# Fitting a nanobody to ribosome-binding factor A

A protein surface that mixes nonpolar side chains with charges and backbone groups poses a chemical problem: a binder must displace water from the first without stranding the others. Ribosome-binding factor A from Aquificaceae presented such a site, built from strands, helices and loops. The binding described here, structures and outcomes alike, was predicted by computation and never assayed.

Target sequence: MSRKRERLSEQIREIIAGFVVENAPPDVGVVSITRVDLTKDGSMARVYFTVLPEENAKRVKEFLEENKKALISRIRKLRIKTIPHLEFEEDKELKIMEKLWGEDGKV

Starting nanobody: QVQLVESGGGLVQAGGSLRLSCAASGSDFSLYIIGWYRQAPGKQRELVAAIQNERSKYYADSVKGRFTLSRDNAKNTVYLQMNSLKPEDTAVYYCNVLLSRLYWGQGTQVTVSS

Predicted structure:
């Protein structure tokens, strides 16, 4: 991933994470936006999330889908040429407790 | 960049209470999700509780009803109130930003004697 694409992906992640902090209803749980994978042409952004408790993943996906227009509106403020289509997916590749901040301090 | 410091551990008898503090420096502390973790000797580190804000908290089943998180954004501090402590709660307790790249601090030792 190029440096420019990496920076944009992180900017999008921060926007979505901030939206979740401000707007998520309390009954969805504690939500983290873990990463954003942006396609090479910038047309699609896969937004990965985790949630505690894990059984609330469906509720979180519904919340993000219901607010897709608001998220896109915030992303437009980055003044980017192509506004990506957003897809939301549970981050199943990340074993939250074992991988994030495990015994050896891996990040 | 945020830095987190744990404090408030100690030795307490079973049934007792302790209040742990997680103090942070840096801007935008209110945007961070703070997790408390613990690690007993020979066991894996486990998430005990997490707080996004006063309306969005998580507690592991083993501590639900006994531990309470609160957050004071003016002081950049998260508190873990631990009541009805059991010997099984004995561990080093750490705070960290949930799902963050931050390294673990030294933690604060909690020892519950029967």
């Amino acid at each position: 991933m190029s440096r420019k694409r990496e920076r944009l992906s992180e900017q999008i992640r921060e926007i979505i994470a901030g939206f979740v902090v401000e707007n998520a209803p309390p009954d969805v749980g504690v939500v983290s936006i873990t990463r954003v994978d942006l396609t090479k042409d910038g047309s699609m952004a896969r937004v990965y999330f985790t949630v505690l408790p894990e059984e609330n993943a469906k509720r979180v996906k519904e919340f993000l889908e219901e607010n897709k227009k608001a998220l896109i509106s915030r992303i437009r403020k980055l003044r980017i040429k192509t506004i990506p289509h957003l897809e939301f997916e549970e981050d199943k590749e990340l074993k939250i407790m074992e991988k994030l901040w495990g015994e050896d301090g891996k990040v | 960049q945020v830095q987190l410091v744990e404090s408030g551990g100690g030795l307490v008898q079973a049934g007792g209470s302790l209040r742990l503090s997680c103090a942070a420096s840096g801007s935008d502390f209110s945007l961070y999700i703070i997790g408390w973790y613990r690690q007993a000797p020979g066991k894996q580190r486990e998430l005990v509780a997490a707080i996004q804000n006063e309306r969005s908290k998580y507690y592991a089943d083993s501590v639900k009803g006994r531990f309470t998180l609160s957050r004071d954004n003016a002081k950049n501090t998260v508190y873990l109130q631990m009541n009805s402590l059991k010997p099984e709660d004995t561990a080093v307790y750490y705070c960290n930003v949930l799902l963050s790249r931050l390294y673990w601090g030294q933690g604060t030792q909690v020892t519950v004697s029967s």

Numbering runs sequentially along each chain, without an antibody scheme. Each step introduced mutations into the template, the best nanobody so far. Initially, binder I33 rested on target V30, binder L47, Y58 and L98 gathered around target L52, and binder S100 and W104 hydrogen-bonded to target W101.

## CDR3 and the target's tryptophan

The first step combined R55E in CDR2 with L99G and R101G in CDR3, and the predicted affinity trailed the template's. Binder R55 had only grazed target P26, and binder L99 and R101 had brushed target W101. The variant could not be placed reliably, leaving the cause unclear.

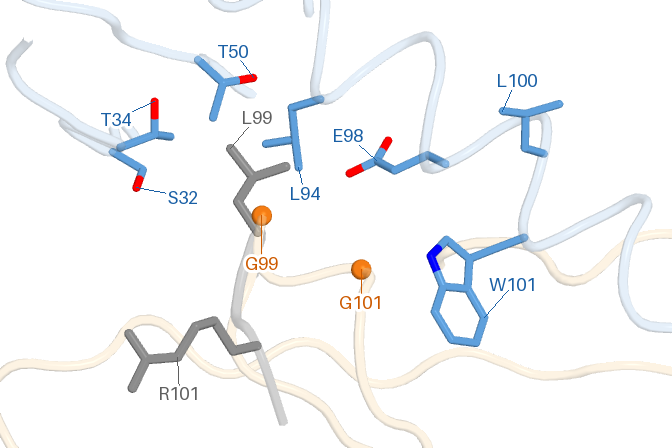
L99G and R101G near target T34, L94 and W101, with old side chains gray, new ones orange and target residues blue. Dashes in these pictures mark polar contacts in a single prediction; a bond that most other predictions lack is treated as absent in the text.

With L102P in CDR3, engagement with the target was predicted to intensify. The leucine had made no steady contact, while the proline lightly touched target W101. The pose shifted, bringing framework Q39 and Q44 against target G105 and G102, respectively. Proline restricts the backbone, so it may have helped by shaping the loop. P102 entered the template.

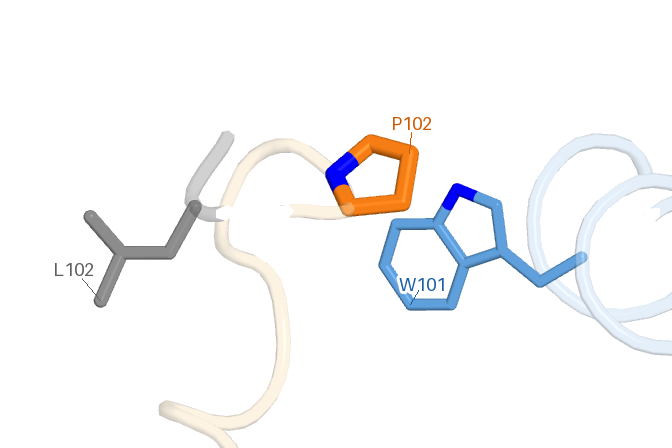
L102P beside target W101, with the old binder laid onto the new pose.

## The face of the strands

Set against this template, the I33Y and P102S variant was a far weaker predicted binder. In CDR1, I33 had lain against target V30 and S32. No dependable pose emerged; tyrosine may have crowded the strand, or serine may have loosened CDR3.

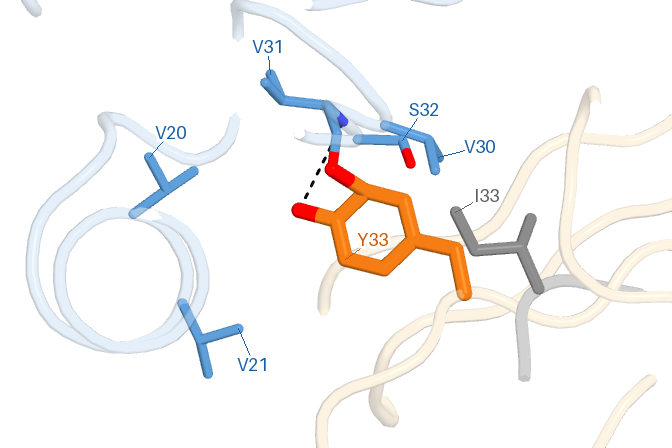
I33Y among target V21, V30 and S32.

The affinity computed for A50L, L98F and L99V together fell below the template's. Binder A50 had skimmed target V30, while L98 and L99 had covered target L52 and L94, respectively. All the replacements were nonpolar, yet the pose became uncertain, suggesting that shape mattered as well as hydrophobicity.

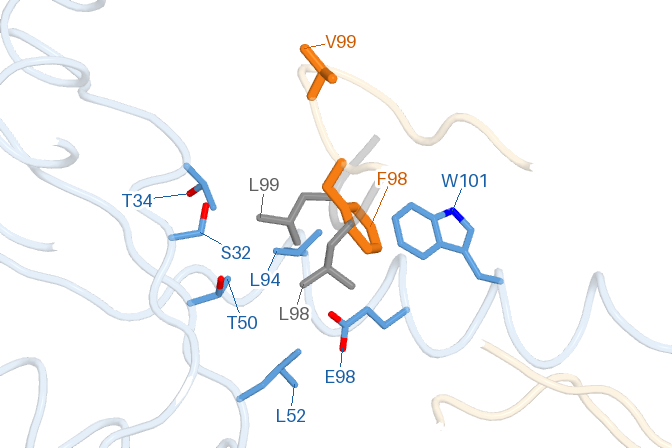
L98F and L99V near target L52 and L94, with the variant laid onto the earlier pose.

With Y58R, S100A and P102F, modelled engagement faded sharply. Binder Y58 had covered target L52 and P53, a nonpolar patch where a charge would plausibly be unwelcome, and S100 and P102 had grazed target W101. With no reliable pose, the mutations could not be judged separately.

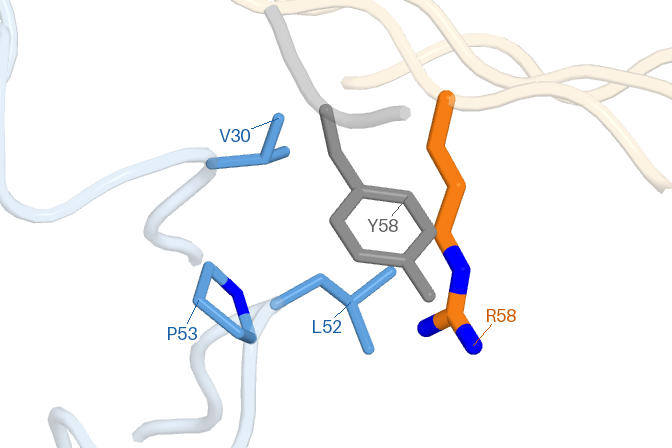
Y58R beside target V30, L52 and P53.

The Q52F variant was likewise expected to bind more weakly than the template. The CDR2 glutamine had leaned on target V21, and the variant found no convincing placement. A rigid ring lacking the amide's hydrogen-bonding groups may have fitted poorly beside the strand.

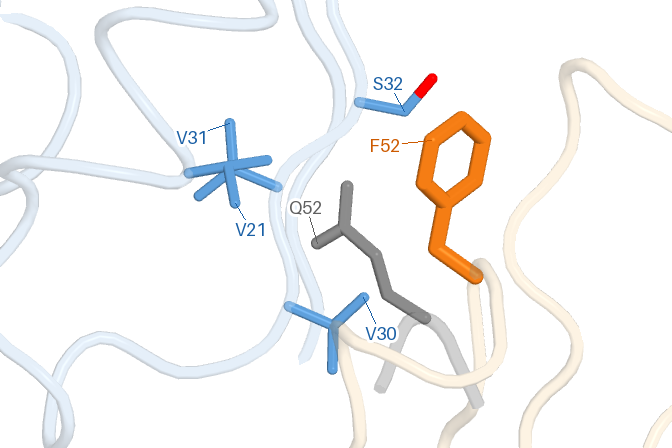
Q52F near target V21, V30 and V31.

The predicted affinity conferred by I33V and L99W exceeded the template's. Valine retained target V30 but released S32. Where the leucine had rested on target L94, the broad indole also spread over V30, S32, T50, V51 and L52, plausibly burying more surface. As the pose shifted, binder R55 hydrogen-bonded to the backbone of target V21 and E22, and the framework Q39 and Q44 contacts disappeared. Both mutations were kept.

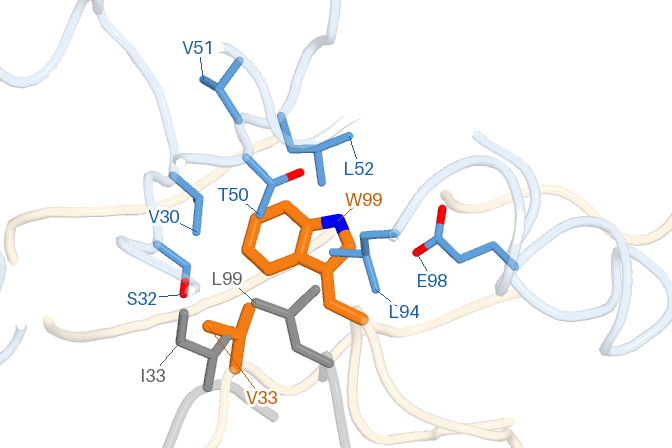
L99W and I33V among target V30, S32, T50, L52 and L94.

With R55E and W99L, engagement was predicted to fade. Glutamate, unable to donate hydrogen bonds as arginine had, merely brushed target P26. In a different pose, leucine gave up the indole's broad coverage and skimmed target R13, T34 and L94. Either loss could have contributed.

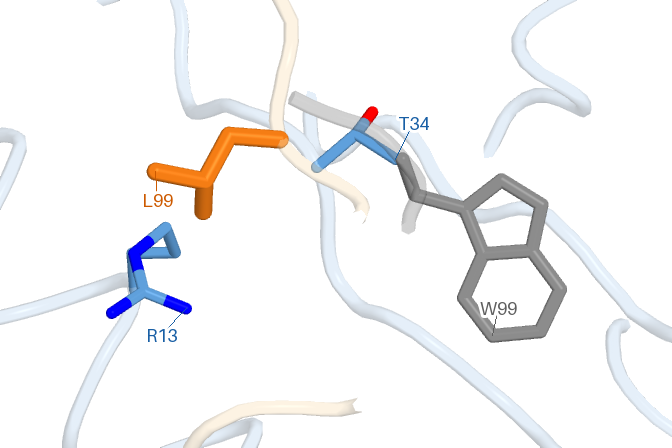
W99L near target R13 and T34, with the old binder laid onto the new pose.

Beside the template, the A50L and S100H variant was a much weaker binder in the model. Leucine pressed on target V30, L52 and I96, reaching further than alanine, while histidine grazed target R13 and T34 instead of W101. However, the shifted pose separated binder L47 from target L52, binder Y58 from target P53, and binder R55 from target V21. The extra bulk may have pried the surfaces apart.

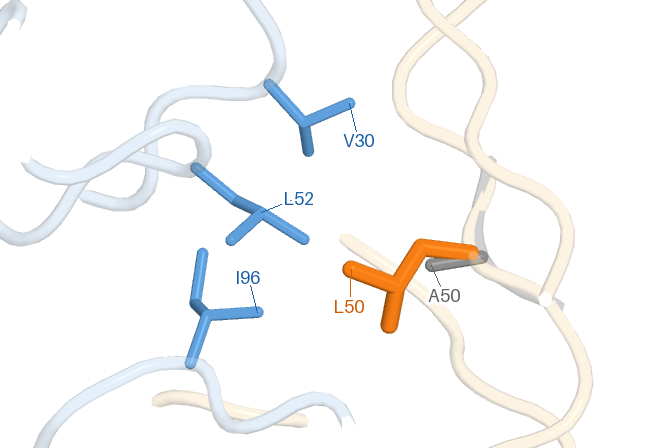
A50L among target V30, L52 and I96, with the old binder laid onto the new pose.

## CDR2 and the loop preceding the strands

S56N with Y58V gave a computed affinity above the template's. Serine had scarcely reached the target, whereas the asparagine amide hydrogen-bonded to the backbone of target P25 and G29. Valine kept target L52 and exchanged P53 for G29. Binder N53 also bonded to the backbone of target V21, although binder L47 lost target L52. CDR2 appeared better seated, and both mutations were carried forward.

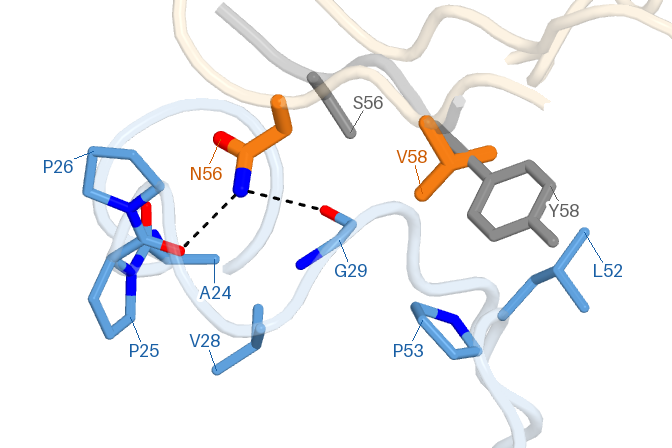
S56N and Y58V near target P25, G29, L52 and P53.

With L31I and L98R, modelled engagement declined. In CDR1, isoleucine added target E14 to the leucine's contact with A17. Arginine, replacing a marginal contact, hydrogen-bonded to target T50 and formed a salt bridge with target E98. But the pose shifted, drawing binder W99 off target V30 and V31 and breaking binder R55's bond to target A24. The new polar contacts apparently did not repay those losses.

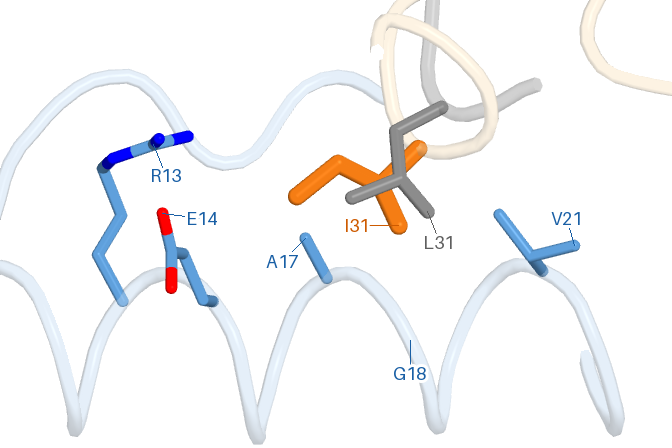
L31I beside target E14 and A17.

The Q52K and N56S variant was predicted to bind far more weakly than the template. Binder Q52 had nestled against target V30 and V31, hydrogen-bonding to the latter's backbone, while N56 had held the target loop. No trustworthy pose remained, perhaps because both backbone attachments were disturbed at once.

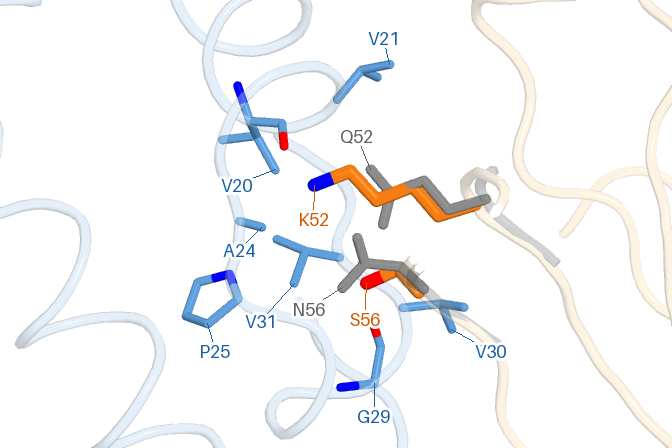
Q52K and N56S near target P25, G29 and V31, with the variant laid onto the earlier pose.

The affinity expected from R55T and S100M roughly equalled the template's. Threonine preserved contact with target P26 but surrendered arginine's hydrogen bonds to the backbone of target V21, E22 and A24. Methionine, like serine, only brushed target W101. Those bonds therefore seemed dispensable, but the template stayed unchanged.

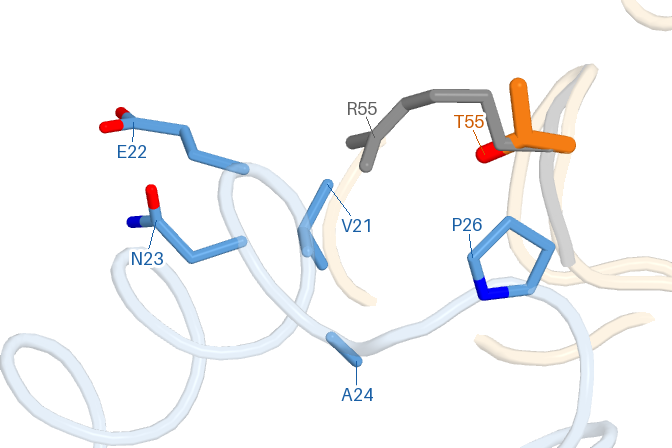
R55T beside target V21, E22, A24 and P26.

## The loops across the strands and helices

With W99L alone, engagement was predicted to weaken. Leucine still met target T50, L94 and E98, but the pose shifted, and the indole's coverage of target V30 to S32, V51 and L52 vanished, along with its hydrogen bond to E98. In this template, tryptophan evidently filled the surface better.

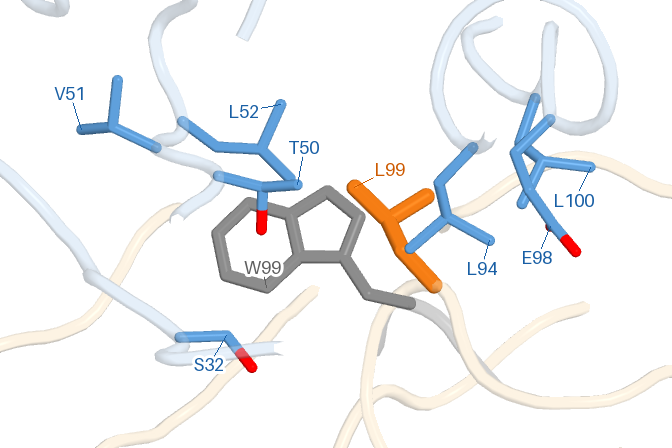
W99L among target T50, L52, L94 and E98.

The variant combining N56R, W99L and S100G, set against the template, was a far stronger predicted binder. Asparagine had bonded to target P25 and G29; the longer arginine instead hydrogen-bonded to the backbone of target V20, V21 and A24 while lying along P26 and G29. Glycine replaced serine's glancing contact with a backbone-to-backbone hydrogen bond to target T34, and leucine hardly touched the target.

In the shifted pose, framework Y37 bonded to target E98, while binder R55 released target V21 and A24. Since W99L alone had been unfavorable, its partners probably supported an arrangement that no longer needed the indole. All three mutations entered the template.

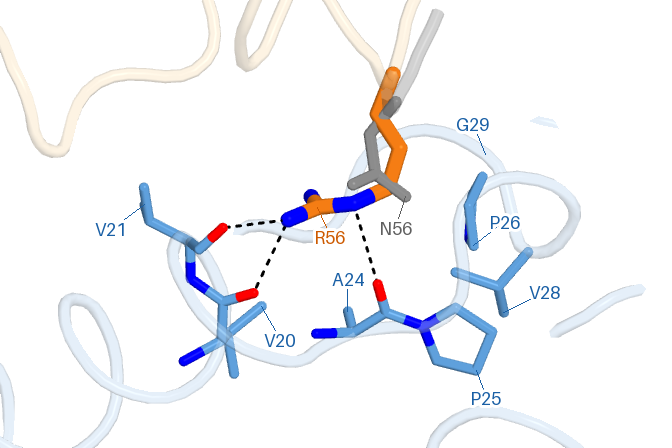
N56R among target V20, V21, A24, P26 and G29.

The predicted affinity conferred by L31M, N53E and R101E trailed far behind the template's. Binder L31 had rested on target E14 and A17, N53 had bonded to the backbone of target V21, and R101 had grazed target L94. The variant had no reliable pose. Added negative charge near the target's glutamates, or loss of the asparagine's hydrogen bond, might have been responsible.

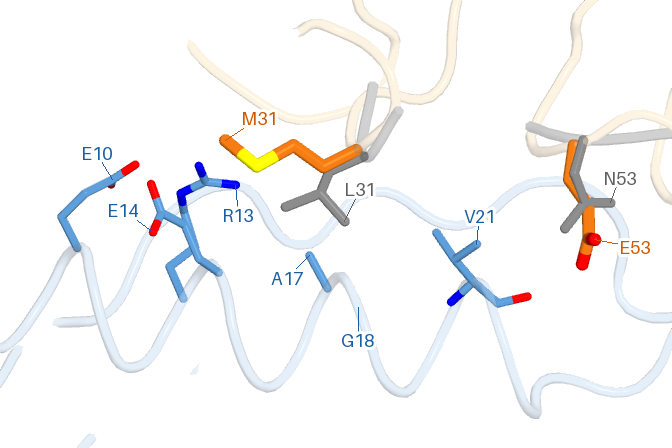
L31M and N53E near target E14, A17 and V21, with the variant laid onto the earlier pose.

## The assembled interface

The best design carried I33V, N56R (by way of S56N), Y58V, S100G and L102P, with leucine restored at position 99. It was predicted to bind far better than the starting nanobody, with a confidently modelled interface.

Final nanobody: QVQLVESGGGLVQAGGSLRLSCAASGSDFSLYVIGWYRQAPGKQRELVAAIQNERRKVYADSVKGRFTLSRDNAKNTVYLQMNSLKPEDTAVYYCNVLLGRPYWGQGTQVTVSS

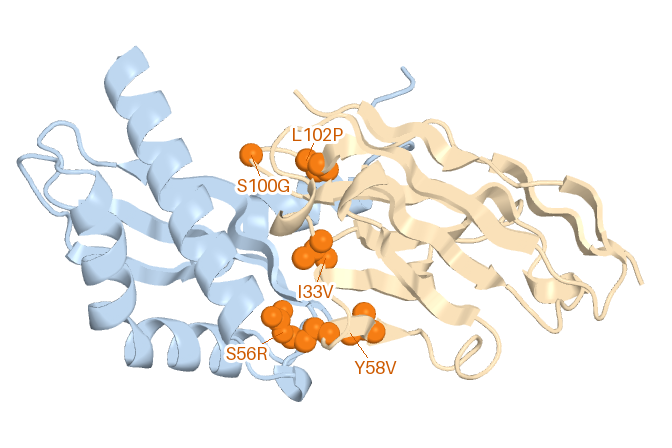
The final complex, with the target pale blue, the binder pale orange and side chains differing from the start as orange spheres.

The predictions favored polar side chains able to reach the target's backbone: binder R56 and N53 near target V20 to A24, and binder Q52 at target V31. They favored modest nonpolar residues over the strands, with binder V33 on target V30, binder L47 and V58 on target L52, and binder L98 on target T50 and L94. Binder L31 covered target A17.

In CDR3, the favored arrangement placed G100 against the backbone of target T34 and P102 against target L94 to E98, whereas tryptophan at 99 helped in the preceding arrangement. Binder Y37 and N96 hydrogen-bonded to target E98, and binder R45, Y94 and W104 surrounded target W101.

The predictions disfavored phenylalanine at binder position 52 and, though only in combinations, extra bulk at 33 or 50, replacement of P102, and added glutamates. Binder D28 remained near target E10 and E14, a possible repulsion that went untested. Overall, they favored close fit and backbone hydrogen bonds over added bulk or a salt bridge gained at the cost of packing.